Biochemist: This site asks two things of a binder at once. Its centre is a patch of β-strand rich in valine and alanine, which favours apolar side chains. Around it run loops with glycine, proline and both signs of charge, where a greasy surface alone leaves charges unanswered. The target is a thioesterase family protein from an unclassified Salinibacterium, and the binder is a nanobody. Both are numbered sequentially along the chains shown, not by an antibody scheme.

Target: MDAYGHVNNVEILRLVEEARVRVLWRGDGSVHDVPTAVLDPGTGSTWTVVARLETEYLAQMPYLRQPIDIEVWFGAIGGASFDMSFELFSPAGLVPRVLFARASVTLVTVDAGDGRPTRIPRSYREAWADYTEEPVAFTRRSRG

Starting nanobody: EVQLVESGGGLVQAGGSLRLSCVASGIPISNLFLAWYRQPPGNERDWVATIDLLSGIYADSVKGRFTVSRDNAKNTLYLQMNSLEPEDTATYYCWDILNDIWGQGTLVTVSS

In silico complex, binder last:
Amino acid sequence: MDAYGHVNNVEILRLVEEARVRVLWRGDGSVHDVPTAVLDPGTGSTWTVVARLETEYLAQMPYLRQPIDIEVWFGAIGGASFDMSFELFSPAGLVPRVLFARASVTLVTVDAGDGRPTRIPRSYREAWADYTEEPVAFTRRSRG
Amino acid sequence: EVQLVESGGGLVQAGGSLRLSCVASGIPISNLFLAWYRQPPGNERDWVATIDLLSGIYADSVKGRFTVSRDNAKNTLYLQMNSLEPEDTATYYCWDILNDIWGQGTLVTVSS
Repeated sequence: MDAYGHVNNVEILRLVEEARVRVLWRGDGSVHDVPTAVLDPGTGSTWTVVARLETEYLAQMPYLRQPIDIEVWFGAIGGASFDMSFELFSPAGLVPRVLFARASVTLVTVDAGDGRPTRIPRSYREAWADYTEEPVAFTRRSRG
Repeated sequence: EVQLVESGGGLVQAGGSLRLSCVASGIPISNLFLAWYRQPPGNERDWVATIDLLSGIYADSVKGRFTVSRDNAKNTLYLQMNSLEPEDTATYYCWDILNDIWGQGTLVTVSS
């Protein structure tokens, strides 16, 4: 939180990370896993590492008591890498709906044991296919 | 669009050193996620090292002997190979993981 009572950039990145974990990783059983949560921290042989993170801050996020609404989807899915897009909105039901930030994360699948890059398993591709859309668009310049 | 060209291979005696280069074109190397692989004669490609933003991750067989680094000004990834062993004989490739692009490779032969 910054000196003016708003959510700072570090906290926004933490929210993106929490959303990413929820979408990709199976939980401990305390809540239902989403269909895309195919990575298993206990028994899985595949992990991810973040290769690139891009963010664009569009409006200051006030400190809110209601949870913000984060939309998450998959972008390009390559052989050993994939993109995820994020849009962080004001809490559901509040009017007007405000877009606070956009983020794009590029991840590489790696072996959990030694960290070598591995191909994305076919079952992961299948689980993610229905949740794939056009990636978030940023202000021009460093595309790619 | 993105091209990778390896160089610096050659014949070296066991215990010697070589530095391999992988020159990228078409995109700044700082925007790439890069790894070194090697293919011993008659075998499949095997992982050697991956470089992230600040450090390298190495296969156990090369840990402590090989070092990855990059020079953004020259758009070049390096593999410094020290204390070479005959088992290090292979064609060495760099791989742009994000774009799934391989170089053509550079041959390293370590004589016993």

Structural biologist: Everything here, structures and outcomes alike, is computed by a structural model; it is plausible but unmeasured. In the starting model, the nanobody's Phe33 in CDR1 lies against target Ala51 and Val108. Framework Asp46 forms a salt bridge with target Arg116, and neighbouring Trp47 covers Asp114, Arg116 and Pro117. From CDR3, Trp95 meets Ala80, Ile97 meets Val108 and Pro117, and Leu98 meets Ala51.

Biochemist: The first step joins two CDR2 mutations to one in CDR3: Asp52→Ile/Ile57→Leu/Ile97→Met. How does it fare?

Structural biologist: It is inferior by the score, so the start remains the running best. Asp52 had no lasting target contact, Ile57 only brushed Asp114, and Ile97 sat on Val108 and Pro117. The model cannot place the triple mutant reliably, so its contacts don't say which change hurts.

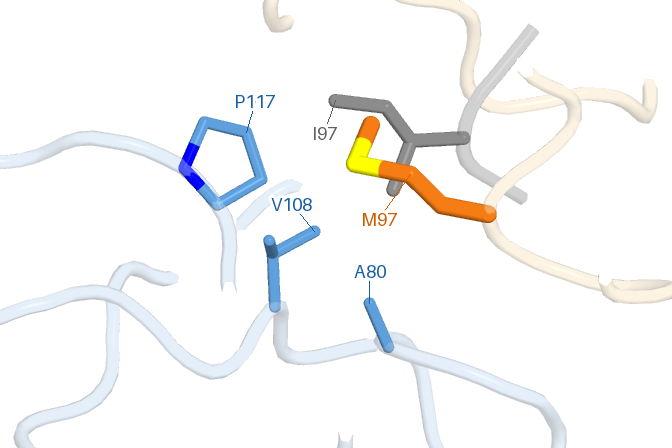
Close-up of Ile97→Met with target residues Ala80, Val108 and Pro117; the old side chain is gray, the new one orange and the target's residues blue. Here and below, any dashes link polar atoms that lie close in one sampled model; the text follows the consensus of the predictions, so the two can differ.

Biochemist: Next, one mutation in each CDR, again on the starting design: Phe33→Leu/Ile57→Thr/Leu98→Ile.

Structural biologist: This one scores far below the running best, which stays put. Phe33 had covered Ala51 and Val108, while Leu98 had covered Ala51. The new complex has no trustworthy placement. Leucine and isoleucine are still apolar, so loss of greasiness at 33 or 98 is not an obvious cause, and the three effects can't be separated.

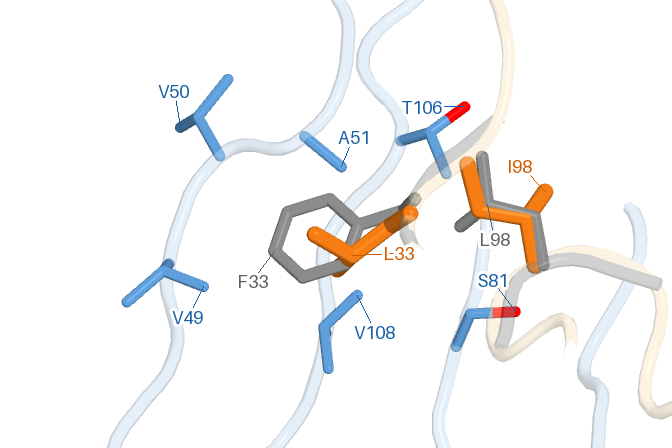
Close-up of Leu98→Ile and Phe33→Leu with target residues Val49, Val50, Ala51, Ser81, Thr106 and Val108.

Biochemist: What of the pair Ile57→Leu/Ile97→Met, with Asp52 left alone?

Structural biologist: By the score it is far inferior, and the start is kept. Ile57 made only slight contact with Asp114, whereas Ile97 rested on Val108 and Pro117. Once more the binder's position is too uncertain to read new contacts. Both replacements are apolar, so polarity offers no explanation.

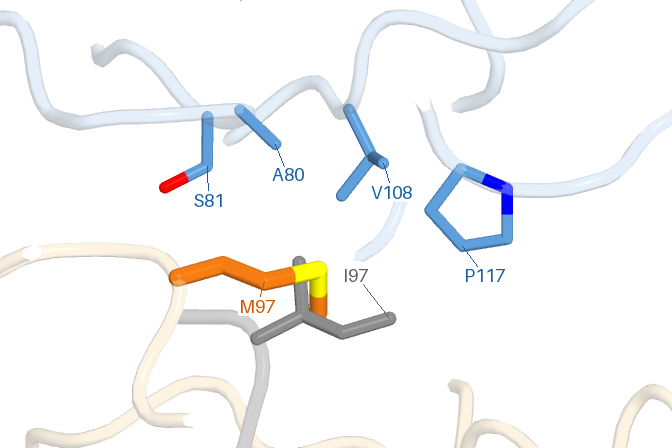
Close-up of Ile97→Met with target residues Ala80, Ser81, Val108 and Pro117.

Biochemist: The following step returns to CDR1 and CDR3 and adds a CDR2 position: Phe33→Ile/Thr50→Val/Leu98→Phe.

Structural biologist: Far below the running best again, so nothing is carried forward. Phe33 and Leu98 both used Ala51, with Phe33 also reaching Val108; Thr50 just met Pro117. The mutant's pose is unreliable. One possibility is that changing side-chain size at both 33 and 98 upsets their fit around small Ala51, but the step doesn't isolate either.

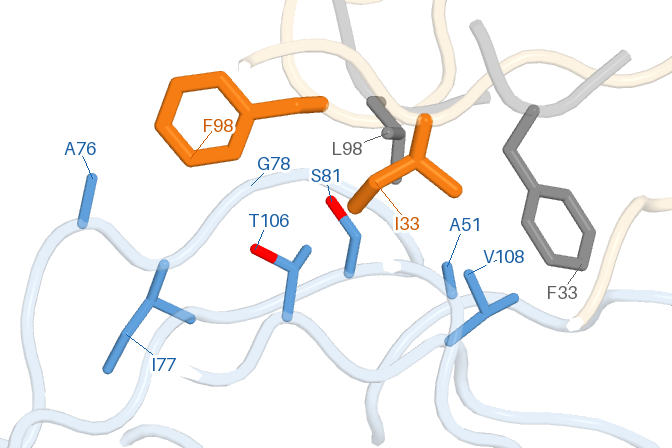
Close-up of Phe33→Ile and Leu98→Phe with target residues Ala51, Ala76, Ile77, Gly78, Ser81, Thr106 and Val108.

Biochemist: Now Phe33→Ala in CDR1 with Asp52→Ile in CDR2, still on the starting design.

Structural biologist: The pair is far superior by the score and becomes the running best, so both mutations are carried forward. Ala33 keeps only a light touch on Ala51 and Val108, where Phe33 had packed. Ile52 now covers Val49, Ala51 and Val108, a surface Asp52 did not hold, and Trp47 gains Gly115. The likely reason is that an apolar side chain suits this patch better than a charged one, though the pair leaves the credit shared.

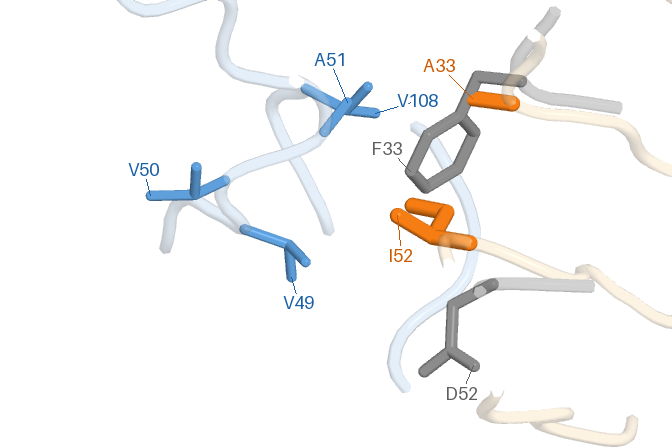
Close-up of Phe33→Ala and Asp52→Ile with target residues Val49, Val50, Ala51 and Val108.

Biochemist: On that new background, Thr50→Val in CDR2 meets Leu98→Gly in CDR3. What follows?

Structural biologist: A score far below the running best, which is unchanged. In this background Leu98 packs against Thr106, and Thr50 lightly meets Pro117. No dependable pose remains. Glycine has no side chain to replace leucine's contact, which may contribute, but the valine change came with it.

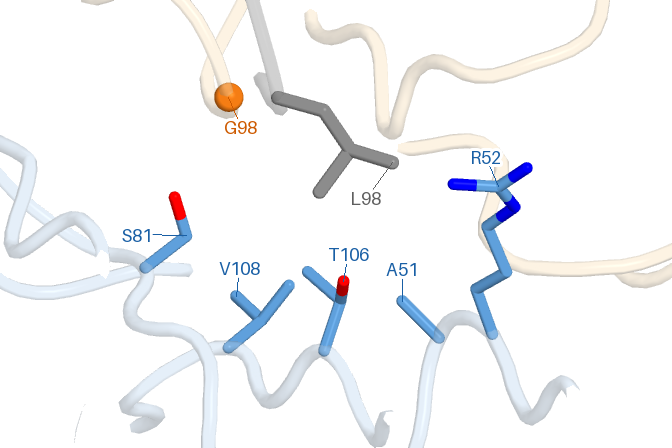
Close-up of Leu98→Gly with target residues Ala51, Arg52, Ser81, Thr106 and Val108.

Biochemist: Then comes Leu53→Val/Ile57→Arg in CDR2, with Trp95→Ile in CDR3.

Structural biologist: The triple mutant is far inferior by the score, and the running best holds. Here the contacts can be read. Val53 touches Val50 and Ala51 as lightly as Leu53 did. Arg57's side chain hydrogen-bonds to the backbone of Asp114, and Leu98's backbone gains a hydrogen bond to Ser81. Ile95, however, has no lasting contact where Trp95 covered Ala80 and Pro117. Losing that broad aromatic surface probably outweighs the new polar contacts, though no single mutation is isolated.

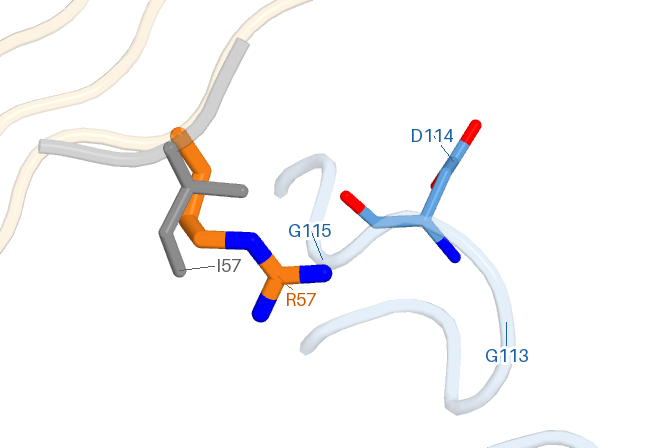
Close-up of Ile57→Arg with target residues Gly113, Asp114 and Gly115.

Biochemist: Three smaller side chains come next: Thr50→Ser/Ile52→Val in CDR2 and Ile97→Val in CDR3.

Structural biologist: They score far below the running best and are dropped. Ile52 had covered Val49, Ala51 and Val108; Ile97 had covered Val108 and Pro117; Thr50 had grazed Pro117. The model loses a confident placement. Valine is apolar but shorter than isoleucine, so reduced reach may matter at 52, at 97 or at both.

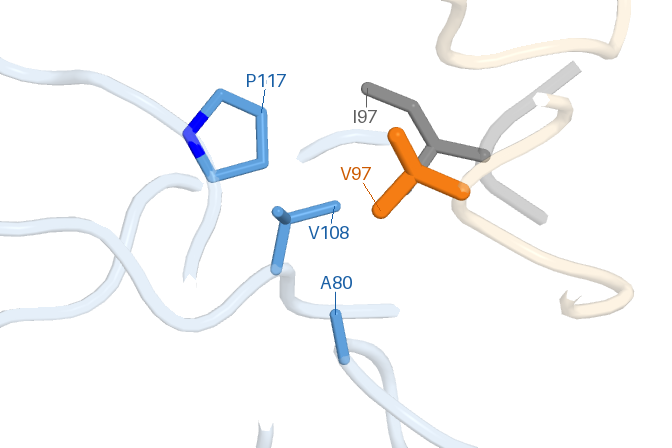
Close-up of Ile97→Val with target residues Ala80, Val108 and Pro117.

Biochemist: A single mutation now, in CDR2: Ile52→Arg.

Structural biologist: It is far inferior by the score, so Ile52 stays. That isoleucine lies on Val49, Ala51 and Val108, and with arginine the pose can no longer be trusted. The probable problem is a positive charge facing an apolar patch. Since nothing else changed, the loss belongs to this substitution.

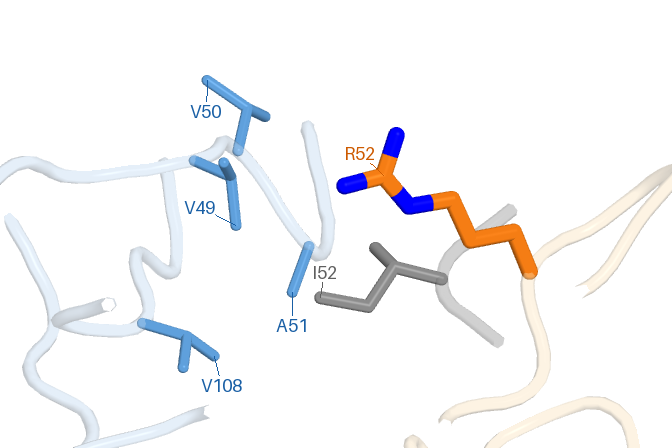
Close-up of Ile52→Arg with target residues Val49, Val50, Ala51 and Val108.

Biochemist: Ile97→Met in CDR3 returns, this time alone and on the background with Ala33 and Ile52.

Structural biologist: It scores above the running best and replaces it, so Met97 is carried forward. Ile97 touched Val108 and Pro117; Met97 keeps both, adds Ala80, and pairs backbone to backbone with Gly79, Ala80 and Ser81. Trp95 gains Arg119 but loses Pro117, and Leu98 gains Ala76 and Ser81. Trp47 gives up Asp114, and Ile52 gives up Ala51. Methionine's long, flexible, apolar side chain may suit this edge. Its earlier failures came with other mutations on the original background, so context seems to matter.

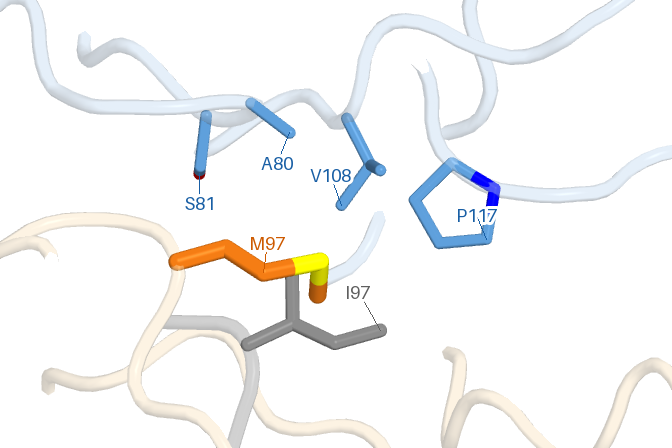
Close-up of Ile97→Met with target residues Ala80, Ser81, Val108 and Pro117.

Biochemist: With Met97 in place, what does Thr50→Arg/Leu53→Gly/Trp95→Phe do, two changes in CDR2 and one in CDR3?

Structural biologist: It lands far below the running best, which doesn't change. Trp95 had been packing on Gly79, Ala80 and Arg119. Leu53 had been covering Ala51 and Arg52, with a backbone pairing to Ala51, and Thr50 had skimmed Pro117. The mutant has no reliable pose. Phenylalanine is aromatic but smaller than tryptophan, and glycine removes leucine's side chain; either could contribute.

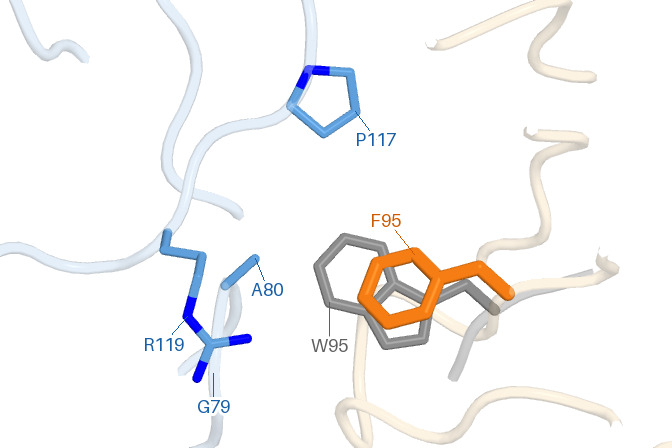
Close-up of Trp95→Phe with target residues Gly79, Ala80, Pro117 and Arg119.

Biochemist: CDR1 has had little attention beyond position 33. Consider Ser30→Arg/Asn31→His.

Structural biologist: The score is essentially level, and the running best keeps Ser30 and Asn31. Both original residues merely brush target Arg52; both replacements brush Arg52 and Glu54. Any attraction between Arg30 and Glu54 may be offset by repulsion from Arg52, leaving little net effect.

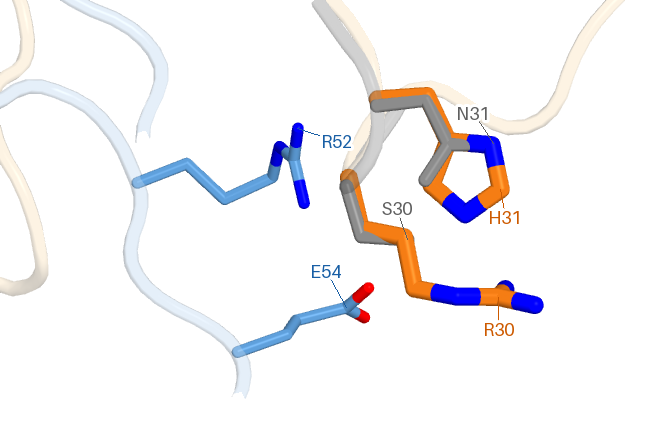
Close-up of Ser30→Arg and Asn31→His with target residues Arg52 and Glu54.

Biochemist: One mutation per CDR follows: Asn31→Gly/Ile51→Val/Leu98→Ile.

Structural biologist: By the score this is far inferior, and none of it is kept. Gly31 still grazes Arg52, and Val51 still grazes Ala51. The visible damage is in CDR3: Leu98 covered Ala76, Ser81, Phe82 and Asp83, but Ile98 retains only Ala76. Trp95 also loses Arg119, and Asp100 loses Gly79. Isoleucine is equally greasy but branched differently, so shape is the likelier issue, with the other two mutations not excluded.

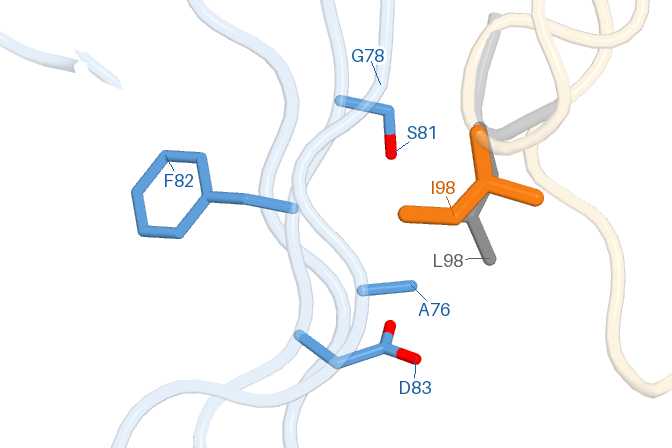
Close-up of Leu98→Ile with target residues Ala76, Gly78, Ser81, Phe82 and Asp83.

Biochemist: And Asn31→Tyr by itself, in CDR1?

Structural biologist: No real change in score, so Asn31 remains in the running best. Asn31 only skims Arg52, whereas Tyr31 packs on Arg141 and its side chain hydrogen-bonds to the backbone of Ser142. The contacts look richer, yet they don't explain why the predicted benefit is missing.

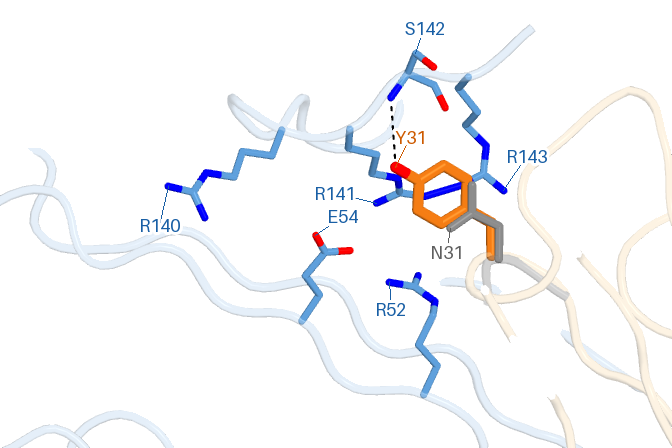
Close-up of Asn31→Tyr with target residues Arg52, Glu54, Arg140, Arg141, Ser142 and Arg143.

Biochemist: Next is Leu32→Thr in CDR1 with Ser55→Gly/Ile57→Leu in CDR2.

Structural biologist: The trio is superior by the score and forms the new running best, so all three are carried forward. Leu32 had no lasting contact; Thr32 brushes Thr106. Position 55 is without steady contact before and after, and Leu57 covers Val49 just as Ile57 did. Elsewhere Tyr37 gains Pro117 and Leu53 gains Val50. Those added contacts may help, but the gain can't be assigned to one mutation.

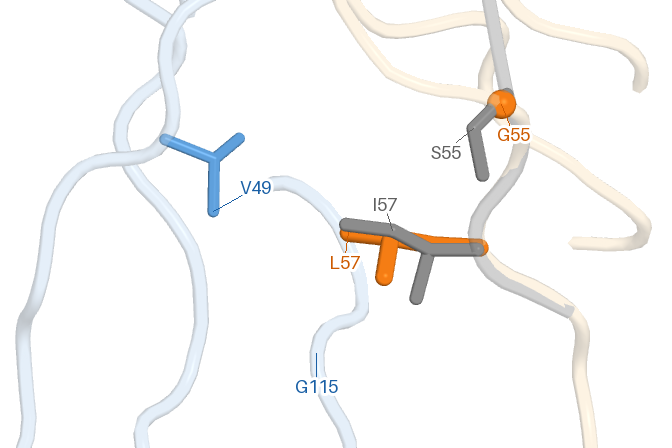
Close-up of Ile57→Leu and Ser55→Gly with target residues Val49 and Gly115.

Biochemist: That leaves Asp100→Pro in CDR3, a single mutation on this newest background.

Structural biologist: It scores far below the running best, so Asp100 is retained. The aspartate packs on Gly79 and forms a salt bridge with target Arg119. Proline is uncharged and cannot form that bridge, the likeliest reason for the loss. The model finds no dependable pose for the mutant.

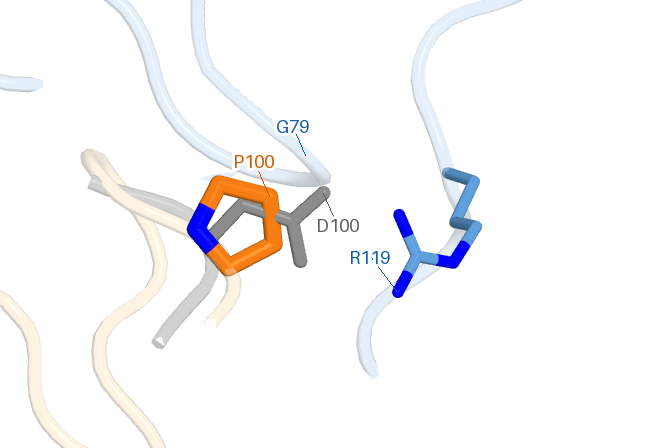
Asp100→Pro laid onto the earlier design's pose, with target residues Gly79 and Arg119.

Biochemist: Which design stands at the end, then?

Structural biologist: The one carrying Leu32→Thr, Phe33→Ala, Asp52→Ile, Ser55→Gly, Ile57→Leu and Ile97→Met. It is far superior to the start by the score, and its interface is modelled with confidence.

Final nanobody: EVQLVESGGGLVQAGGSLRLSCVASGIPISNTALAWYRQPPGNERDWVATIILLGGLYADSVKGRFTVSRDNAKNTLYLQMNSLEPEDTATYYCWDMLNDIWGQGTLVTVSS

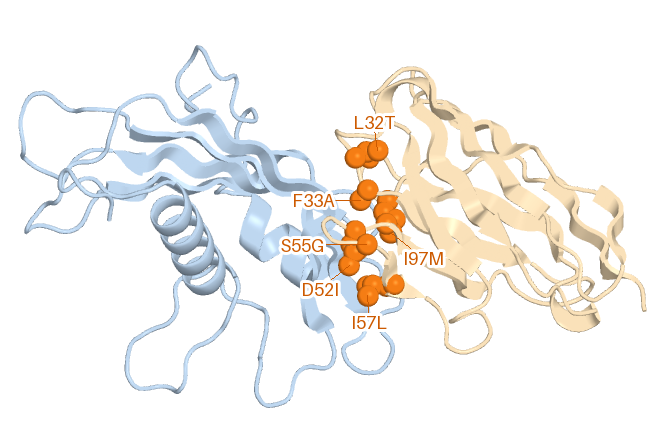
The whole final complex, target pale blue and binder pale orange, with the side chains that differ from the start as orange spheres.

Biochemist: What does this target want from a binder?

Structural biologist: The predictions favor an apolar CDR2 face against the strands. Ile52 is the clearest case: arginine alone is heavily penalized there, and valine fails in company. Position 57 accepts isoleucine or leucine over Val49, while the threonine and arginine versions fail alongside other changes. Ala33 is favored together with Ile52, so its own share is unknown.

Biochemist: And CDR3?

Structural biologist: It wants Trp95 over Ala80 and Arg119, Met97 along Ala80, Val108 and Pro117, and Leu98 in the pocket of contacts from Ala76 to Asp83. Isoleucine or phenylalanine at 95, and isoleucine, phenylalanine or glycine at 98, all do badly, though always with partner mutations. Met97 is favored once Ala33 and Ile52 are present. Asp100 should keep its negative charge for Arg119. In the framework, Asp46 answers Arg116 and Trp47 covers Gly115, Arg116 and Pro117; neither was varied, so keeping them is the cautious choice.

Biochemist: So what should be avoided?

Structural biologist: Charge against the valine-rich strands, loss of the acid facing Arg119, and trimming the large CDR3 side chains. Extra contacts from positions 30 and 31 bring no predicted gain, so effort is better spent on the central patch and its charged rim.